# Design review: a nanobody against a DUF2288 domain-containing protein

The target was a DUF2288 domain-containing protein from Pseudomonadota.

Target sequence: MTEPIELMRAKLNTETAKTDWAELRPFFAKGQLIKVDNRLDLVDVAAHIAADDTESVREWMMSGQLVKLDDKTALDWEERKPAIWTVVLAPWILVQERGH

Starting nanobody, numbered sequentially rather than by an antibody scheme: QVQLQESGGGLVQPGGSLRLSCAASGSTFRDSPMGWYRQAPGKQRELVAAILLEGFPSYADSVKGRFTISRDNAKNTVYLQMNSLKPEDTAVYYCTANDYRRGVRYWGQGTQVTVSS

This is the structural model for those sequences.
């Protein structure tokens, strides 16, 4: 119960939340983080997934714009501690590093 | 080099089931999206199912509730379980995998599925 409650708290604060990697690390360990390409609008992507608009989602998946967060990116985020934006779509957390 | 090999196609009566398999070799696609396209004669390819990771599939409306995509990362294989098959499902089915880091999408040679009385 603790994990779902913590995810719901993140959602209650905002649709998009700035989150430290330390808070995300347990969810990475469970394979629950999905990286969203920084050319996409994170909230828009979340809305398409939530609305079951499967054509856009399938195309984003097959173009590599939605991917499971890999070990290299996790290590990079641990070291650089960039601003990470999140949207919770349980059991998944969409994550995006904003920038160029 | 990377190869995708489909299997499991064939002739089946309406209402029947088939399970397609796609084995990848030459690379591991553990964290890469994989999917199934189909192409019927005279029609454009249609992406019918994709899977990002176990528990995160996506389906075309025409196959929802009848088709199930799954993956086994230990075998580097993606599956398509096709139930309640209709004549409209007749097509060549192609497996695809995206190596987004190289910007390359790989395709299998295809397997024929024919649904006919």
């Amino acid at each position: 119960m603790t994990e779902p409650i913590e995810l719901m708290r993140a959602k209650l604060n905002t649709e998009t939340a700035k989150t430290d990697w330390a808070e995300l690390r347990p969810f990475f360990a469970k394979g629950q983080l999905i990286k969203v390409d920084n050319r996409l609008d994170l909230v828009d992507v979340a809305a398409h997934i939530a609305a079951d608009d499967t054509e856009s989602v399938r195309e984003w998946m097959m173009s590599g714009q939605l991917v499971k967060l890999d070990d290299k990116t996790a290590l990079d985020w641990e070291e650089r501690k960039p601003a990470i934006w999140t949207v919770v779509l349980a059991p998944w957390i969409l994550v995006q590093e904003r920038g160029h | 080099q990377v190869q995708l090999q489909e299997s499991g196609g064939g002739l089946v009566q309406p209402g029947g089931s088939l399970r397609l398999s796609c084995a990848a070799s030459g690379s591991t696609f553990r964290d890469s999206p994989m999917g199934w396209y189909r192409q019927a004669p005279g029609k454009q390819r249609e992406l019918v199912a994709a899977i990002l990771l176990e528990g995160f599939p996506s389906y075309a409306d025409s196959v929802k509730g009848r088709f199930t995509i799954s993956r086994d990362n230990a075998k580097n294989t993606v599956y398509l379980q096709m139930n309640s098959l209709k004549p409209e499902d007749t097509a060549v089915y192609y497996c695809t995998a995206n190596d987004y880091r190289r910007g390359v999408r790989y395709w299998g040679q295809g397997t024929q599925v024919t649904v006919s009385s």

All structures and binding effects described here were computed, and none was measured.

## 1. Gly35 to Glu, Ala50 to Met, Leu53 to Gln

Mutating binder Gly35 to Glu, Ala50 to Met and Leu53 to Gln gave a large predicted loss against the starting design, which remained the running best. Gly35 had grazed target Met62, binder Ala50 had rested against target Arg58 and Met62, and Leu53 had met target Lys68 and Trp92. The variant could not be placed reliably. The longer side chains may have crowded target Met62, while glutamine may have weakened a hydrophobic contact.

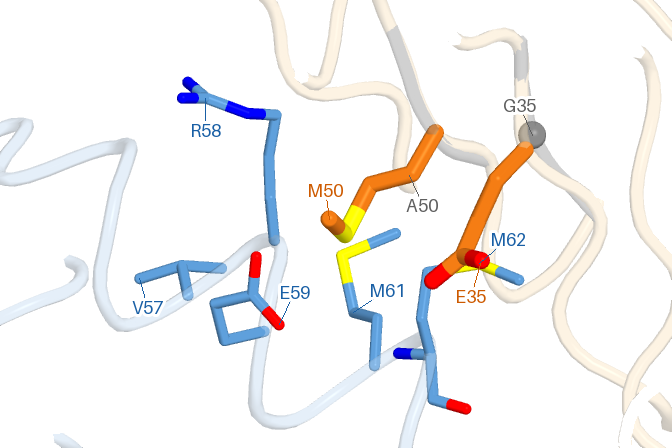
Ala50 to Met and Gly35 to Glu on the earlier pose, near target Arg58, Met61 and Met62, with old side chains gray, new ones orange and target residues blue. Dashes in these pictures mark polar contacts in a single prediction; the text goes by what most predictions agree on, which may be fewer bonds.

## 2. Pro33 to Ala, Tyr59 to Arg

Predicted affinity rose with Pro33 to Ala in CDR1 and Tyr59 to Arg in CDR2, and this variant became the running best. Pro33 had lain against target Met61 and Met62, and the Tyr59 backbone had hydrogen-bonded to target Thr54 and Arg58. Neither replacement held a steady contact. Binder Leu47 and Ser58 also lost contacts with target Arg58, and binder Lys64 lost its salt bridge to target Asp52. These losses did not explain the gain.

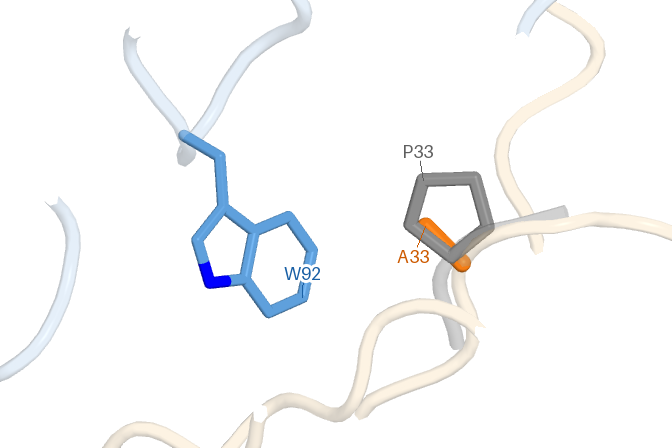
Pro33 to Ala near target Trp92, with the old binder laid onto the new pose.

## 3. Arg30 to Ser, Tyr100 to Phe

Arg30 to Ser with Tyr100 to Phe was computed to be favorable, and both mutations were carried forward. Binder position 30, in CDR1, had no stable partner before or after. In CDR3, Tyr100 had also lacked one, whereas Phe100 settled against target Ala50 and Leu89. A ring without a hydroxyl plausibly suited this nonpolar patch, although the serine could also have contributed.

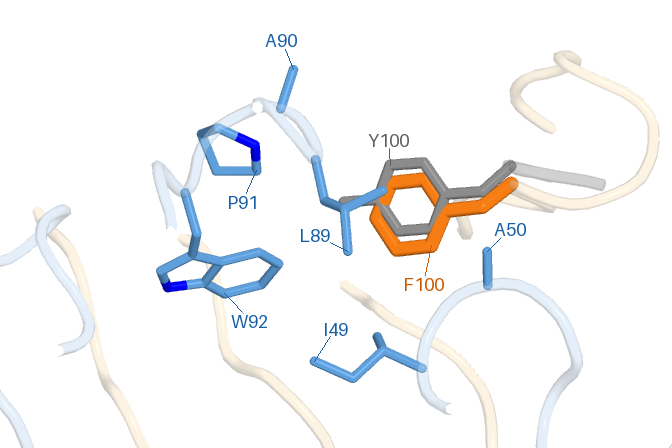
Tyr100 to Phe beside target Ala50, Leu89 and Trp92.

## 4. Ser30 to His, Leu52 to Arg

The predicted effect of Ser30 to His and Leu52 to Arg was strongly negative. In the running best, Ser30 had no lasting contact, while Leu52 in CDR2 lay against target Ile49 and Trp92. No dependable pose emerged for the variant. Arginine was the likelier cause, since burying a charge against hydrophobic side chains costs hydration without supplying a partner.

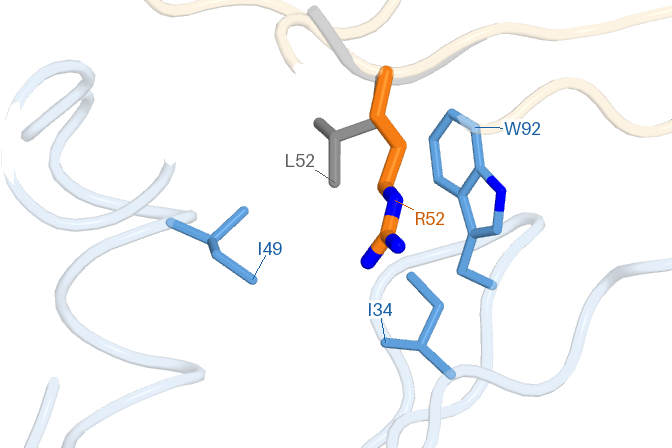
Leu52 to Arg on the earlier pose, beside target Ile34, Ile49 and Trp92.

## 5. Phe56 to Leu, Ser58 to Tyr

With Phe56 to Leu and Ser58 to Tyr, both in CDR2, predicted affinity fell sharply. Phe56 had nestled among target Ile34, Met61, Leu66, Val67, Lys68 and Trp92, and its backbone had hydrogen-bonded to that tryptophan. Ser58 had hydrogen-bonded to target Gln32 and the target Lys30 backbone. The variant's placement was uncertain, but leucine may have underfilled the ring's site, and tyrosine may have been too bulky for the serine's.

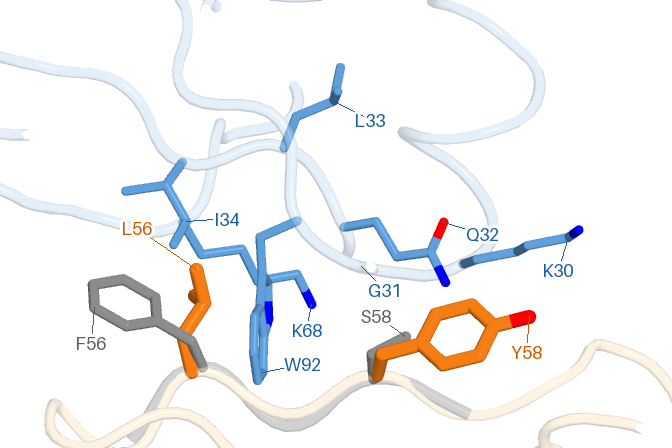
Phe56 to Leu and Ser58 to Tyr on the earlier pose, near target Lys30, Gln32, Ile34 and Trp92.

## 6. Ser30 to Ala, Leu53 to Val, Pro57 to Tyr

Ser30 to Ala, Leu53 to Val and Pro57 to Tyr together produced a predicted loss. Leu53 had leaned on target Thr54, Val57 and Arg58, but the pose shifted and Val53 met target Lys68 and Trp92. Binder position 57 traded a faint contact with target Gly31 for one with Met61, and position 30 stayed free. Binder Ala33, Leu52 and Ser58 picked up target Met62, Ile34 and Arg58, respectively, recalling the starting arrangement. Valine may have been too short to hold the target helix.

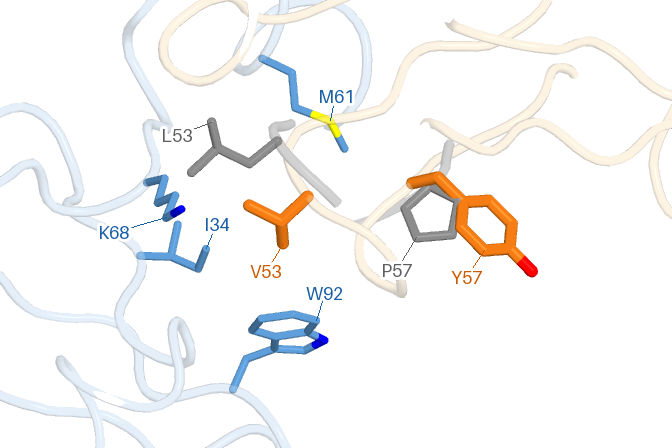
Leu53 to Val and Pro57 to Tyr near target Met61, Lys68 and Trp92, with the old binder laid onto the new pose.

## 7. Phe56 to Asp, Phe100 to Ser

Changing Phe56 to Asp and Phe100 to Ser was computed to be highly unfavorable. This removed the ring lying among target Ile34, Met61 and Trp92, along with the ring covering target Ala50 and Leu89, and left no trustworthy pose. Small polar side chains probably could not replace the nonpolar surface buried at these sites.

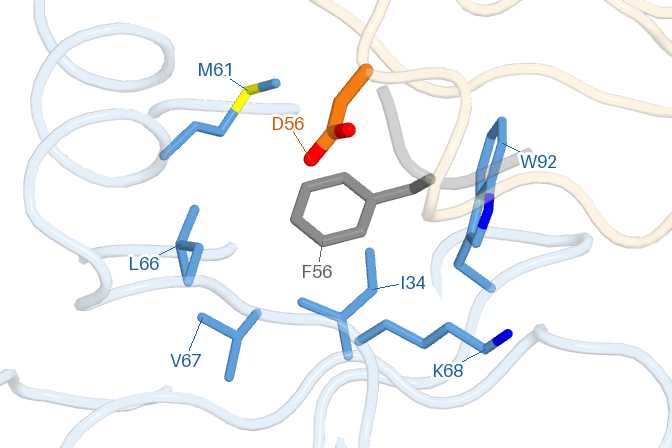
Phe56 to Asp on the earlier pose, among target Ile34, Met61, Leu66 and Trp92.

## 8. Leu53 to Asp, Arg59 to Tyr, Phe100 to Tyr

A large predicted loss followed Leu53 to Asp, Arg59 to Tyr and Phe100 to Tyr. In a shifted pose, Asp53 left the target helix around Val57 for a salt bridge with target Lys68. The Tyr59 backbone again bonded to target Thr54 and Arg58, and Tyr100 met target Val67 and hydrogen-bonded to Asp70. These polar gains apparently did not cover the costs: binder Phe56 lost target Met61, and binder Asp31 approached the like charge of target Asp70.

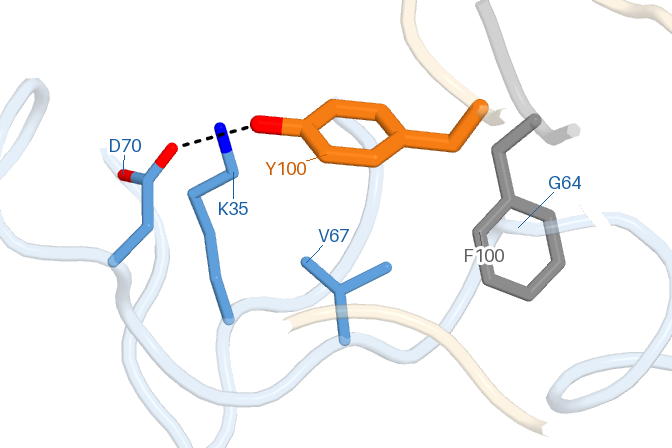
Phe100 to Tyr near target Val67 and Asp70, with the old binder laid onto the new pose.

## 9. Asp31 to His, Phe100 to Trp, Arg101 to Ile

Predicted affinity fell steeply with Asp31 to His, Phe100 to Trp and Arg101 to Ile. The pose moved, putting Trp100 against target Val67 instead of Ala50 and Leu89. Arg101 had skimmed target Pro4, Met8 and Ala50, whereas Ile101 only brushed target Asp70. Binder position 31 stayed unengaged. The larger indole may not have fitted the phenylalanine's site.

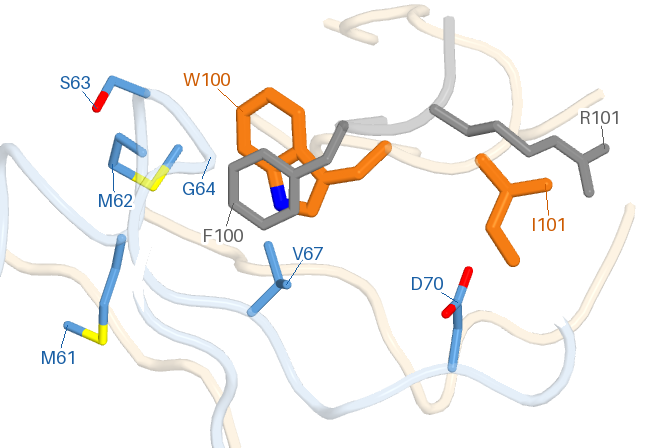
Phe100 to Trp and Arg101 to Ile near target Val67 and Asp70, with the old binder laid onto the new pose.

## 10. Ala33 to Ile, Leu52 to Tyr, Leu53 to Trp

Ala33 to Ile, Leu52 to Tyr and Leu53 to Trp had a strongly negative predicted effect. In the running best, Ala33 and Leu52 both touched target Trp92, and Leu53 lay along target Thr54, Val57 and Arg58. The variant found no convincing pose. Enlarging all three side chains probably overfilled this region, even though they remained largely hydrophobic.

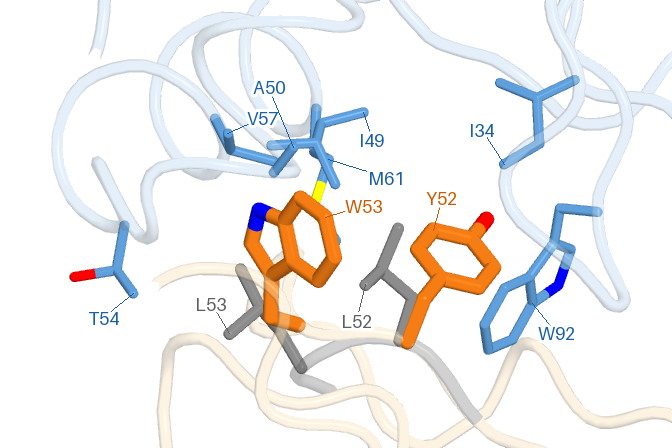
Leu52 to Tyr and Leu53 to Trp on the earlier pose, near target Ile49, Val57 and Trp92.

## 11. Gly55 to Ala, Phe100 to Tyr

Pairing Gly55 to Ala with Phe100 to Tyr brought a large predicted loss. The contacts offered little explanation. Ala55 grazed target Met61 as glycine had, and Tyr100 kept target Ala50 and Leu89 while adding hydrogen bonds to the target backbone at Leu89 and Ala90. Burying the hydroxyl may have cost more than those bonds returned, or CDR2 may have needed glycine's backbone freedom.

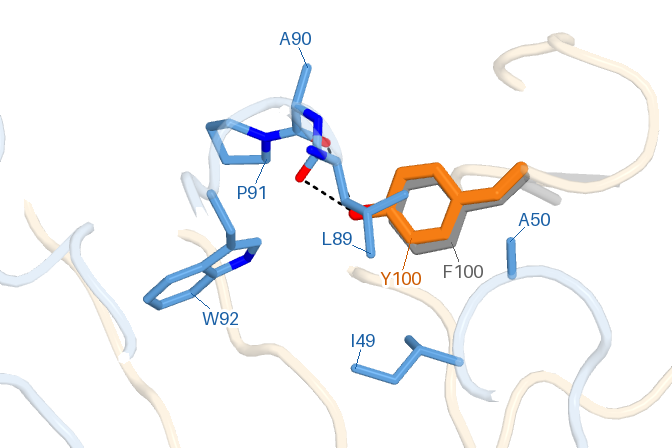
Phe100 to Tyr beside target Ala50, Leu89 and Ala90.

## 12. Thr28 to Asp, Leu53 to Phe, Pro57 to Thr

Thr28 to Asp, Leu53 to Phe and Pro57 to Thr together produced a predicted gain, replacing variant 3 as the running best. As the pose shifted, Phe53 kept target Thr54 and Val57 and exchanged Arg58 for Ile49. Thr57 lightly touched target Lys30, Gly31 and Trp92, while Asp28 had no steady partner. Binder Ser58 gained contact with target Trp92, and binder Arg101 hydrogen-bonded to the target Ala51 backbone. The new ring may have seated the binder better, but no mutation was tested alone.

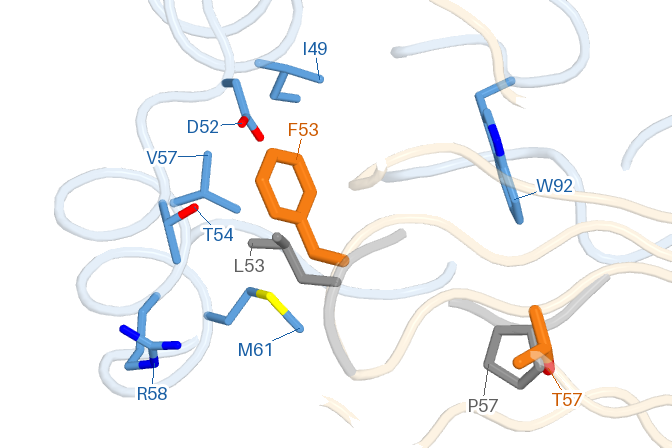
Leu53 to Phe and Pro57 to Thr with target Ile49, Thr54, Val57 and Trp92.

## 13. Ser58 to Asp, Arg102 to Tyr, Arg105 to Lys

The combination of Ser58 to Asp, Arg102 to Tyr and Arg105 to Lys was computed to be very unfavorable. Ser58 had engaged target Lys30, Gln32 and Trp92. In a different pose, Asp58 formed a salt bridge with target Arg58 but sat near the like-charged target Asp52. Neither new CDR3 residue held a contact, though Arg105 had brushed target Ala90. The serine's snug site may not have tolerated a carboxylate.

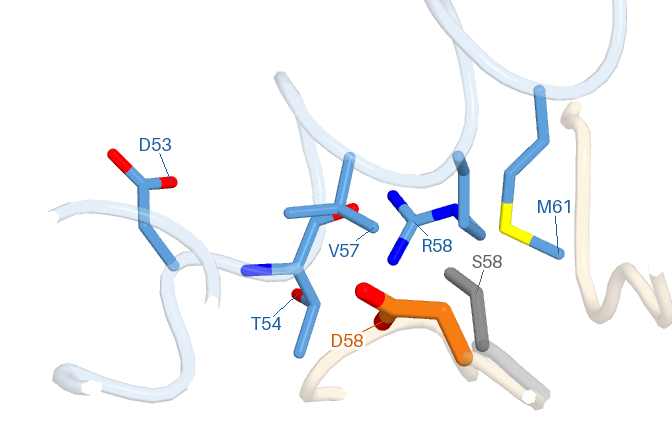
Ser58 to Asp near target Thr54, Val57 and Arg58, with the old binder laid onto the new pose.

## 14. Gly55 to Ser, Arg105 to Lys

After Gly55 to Ser and Arg105 to Lys, predicted affinity fell markedly. Ser55 still skimmed target Met61, Lys105 lost the arginine's faint contact with target Ala90, and binder Arg101 lost its hydrogen bond to target Ala51. Together with variant 11, this suggested that CDR2 needed glycine for its shape. However, Lys105 also appeared in variant 13, so the cause remained open.

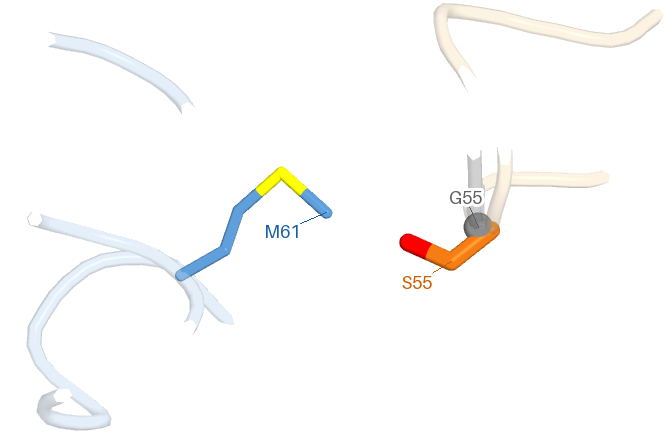
Gly55 to Ser beside target Met61.

## 15. Ser32 to Pro, Leu52 to Asn

For Ser32 to Pro with Leu52 to Asn, the predicted effect was heavily negative. Ser32 in CDR1 had hydrogen-bonded to target Asp52, and Leu52 had covered target Ile49 and Trp92. No reliable pose was obtained. Proline cannot donate that hydrogen bond, and asparagine is a poor match for a nonpolar surface, so either could have been responsible.

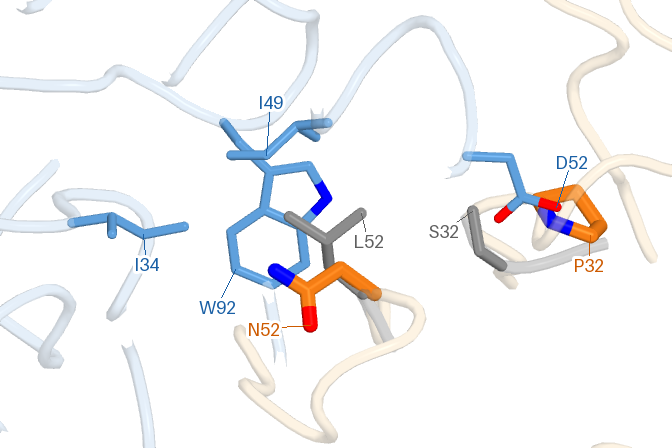
Ser32 to Pro and Leu52 to Asn on the earlier pose, near target Ile49, Asp52 and Trp92.

## 16. Phe56 to Pro, Arg101 to Gly

Mutating Phe56 to Pro and Arg101 to Gly led to a large predicted loss. The binder sat differently, with Pro56 retaining target Ile34, Met61 and Trp92 but missing Leu66 and Val67. Gly101 lost the arginine's packing and hydrogen bond at target Ala51. Proline probably lacked the reach of the aromatic ring, and glycine may have loosened CDR3.

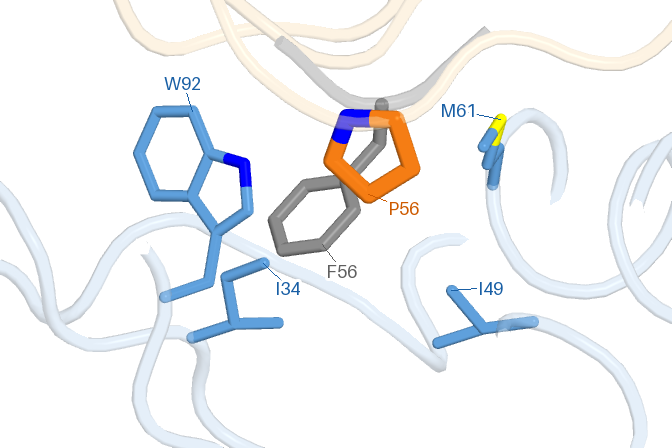
Phe56 to Pro near target Ile34, Met61 and Trp92, with the old binder laid onto the new pose.

## 17. Arg59 to Tyr, Phe100 to Tyr

Returning Arg59 to Tyr and Phe100 to Tyr was computed to be strongly unfavorable. Arg59 had formed a backbone-to-backbone hydrogen bond with target Lys30. In the altered pose, the Tyr59 backbone bonded to target Thr54 and Arg58, and Tyr100 left target Ala50 and Leu89 for Val67. These were starting contacts, suggesting that one or both tyrosines favored the original orientation.

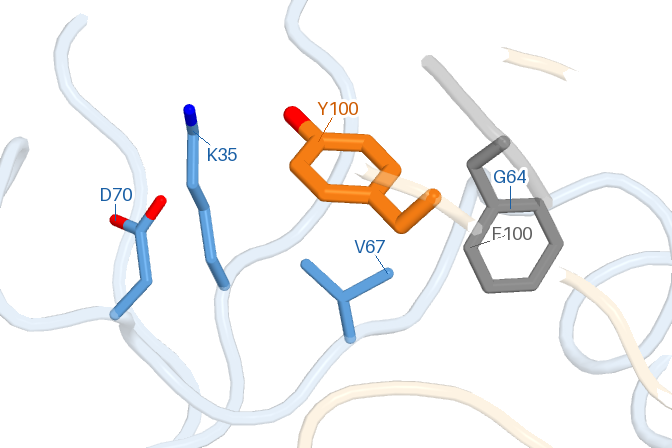
Phe100 to Tyr near target Gly64, Val67 and Asp70, with the old binder laid onto the new pose.

## 18. Leu52 to Val, Arg59 to Asp

Predicted affinity fell far with Leu52 to Val and Arg59 to Asp. The pose changed, and Val52 met target Met61, Val67 and Lys68 in place of Ile49 and Trp92. The Asp59 backbone bonded to target Thr54 and Arg58 rather than Lys30, so that arrangement did not require tyrosine. Shortening the leucine or reversing the charge could each have destabilized the previous orientation.

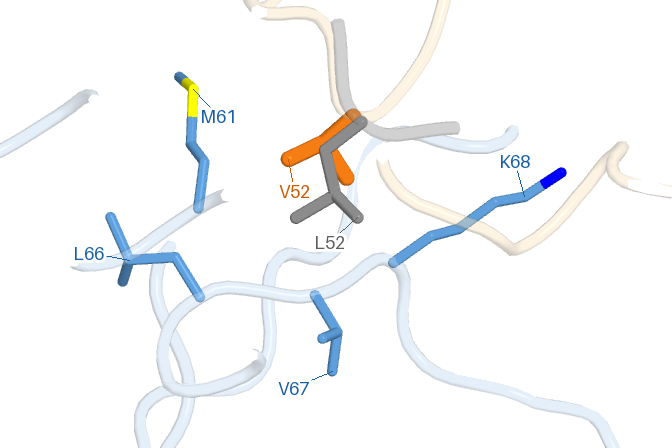
Leu52 to Val near target Met61, Val67 and Lys68, with the old binder laid onto the new pose.

## 19. Phe53 to Ser, Arg59 to Tyr

Phe53 to Ser with Arg59 to Tyr gave a large predicted loss. Phe53 had covered target Ile49, Thr54 and Val57, whereas Ser53, in a different pose, merely grazed target Trp92. The Tyr59 backbone again left target Lys30 for Thr54 and Arg58. Losing the ring probably removed useful packing, although every variant that replaced Arg59 had fared poorly.

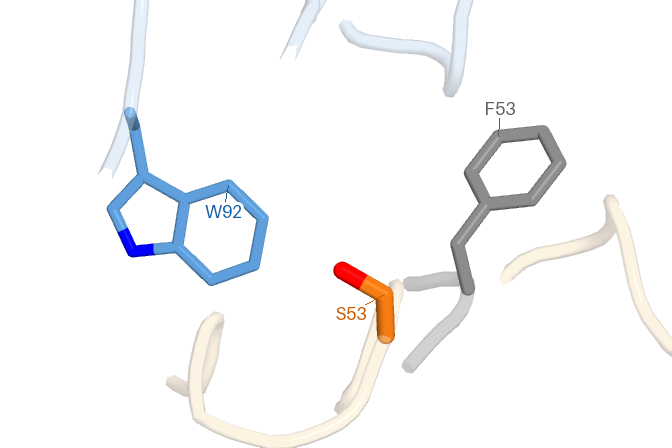
Phe53 to Ser near target Trp92, with the old binder laid onto the new pose.

## The final design and what the predictions favored

Variant 12 was the overall best, with a large predicted gain over the start. It carried Thr28 to Asp, Arg30 to Ser, Pro33 to Ala, Leu53 to Phe, Pro57 to Thr, Tyr59 to Arg and Tyr100 to Phe, and its interface was modelled with confidence.

Final sequence: QVQLQESGGGLVQPGGSLRLSCAASGSDFSDSAMGWYRQAPGKQRELVAAILFEGFTSRADSVKGRFTISRDNAKNTVYLQMNSLKPEDTAVYYCTANDFRRGVRYWGQGTQVTVSS

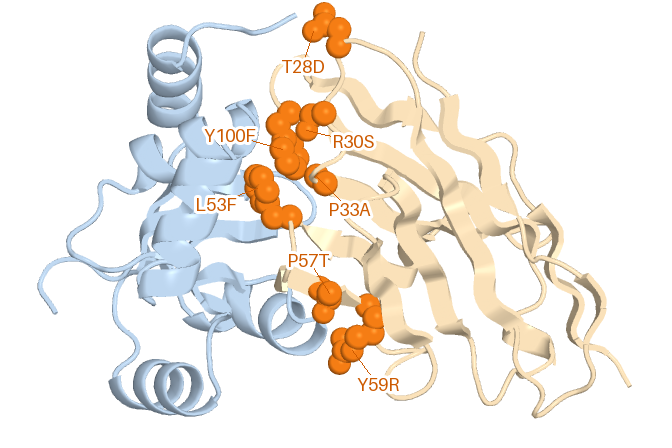
The final complex, with the target pale blue, the binder pale orange and side chains that differ from the start as orange spheres.

The predictions favored a hydrophobic core built around target Trp92 and Ile49. Binder Ala50 and Leu52 covered the tryptophan, Phe53 met target Ile49, Thr54 and Val57, and Phe56 spanned target Ile34, Met61, Leu66, Val67 and Trp92. From CDR3, Phe100 covered target Ala50 and Leu89. Leucine at binder position 52 and phenylalanine at 53, 56 and 100 fared best, though every variant combined mutations, so each preference was an inference.

Polar contacts surrounded this core. Small binder serines supplied hydrogen bonds, Ser32 to target Asp52 and Ser58 to target Lys30 and Gln32, while binder Glu54 formed a salt bridge with target Arg58. Binder Arg59, Asn98 and Arg101 bonded to the target backbone at Lys30, Ala90 and Ala51, respectively. Arg59 did so through its own backbone, leaving the apparent preference for its side chain unexplained.

The predictions disfavored variants that put charged, polar or shortened side chains in the core, placed tryptophan at binder position 53 or 100, enlarged Ser58, or replaced Gly55 or Arg59. New hydrogen bonds and salt bridges did not rescue variants that drifted back toward the starting orientation. What they favored was closely fitted nonpolar packing, with the surrounding hydrogen bonds kept intact.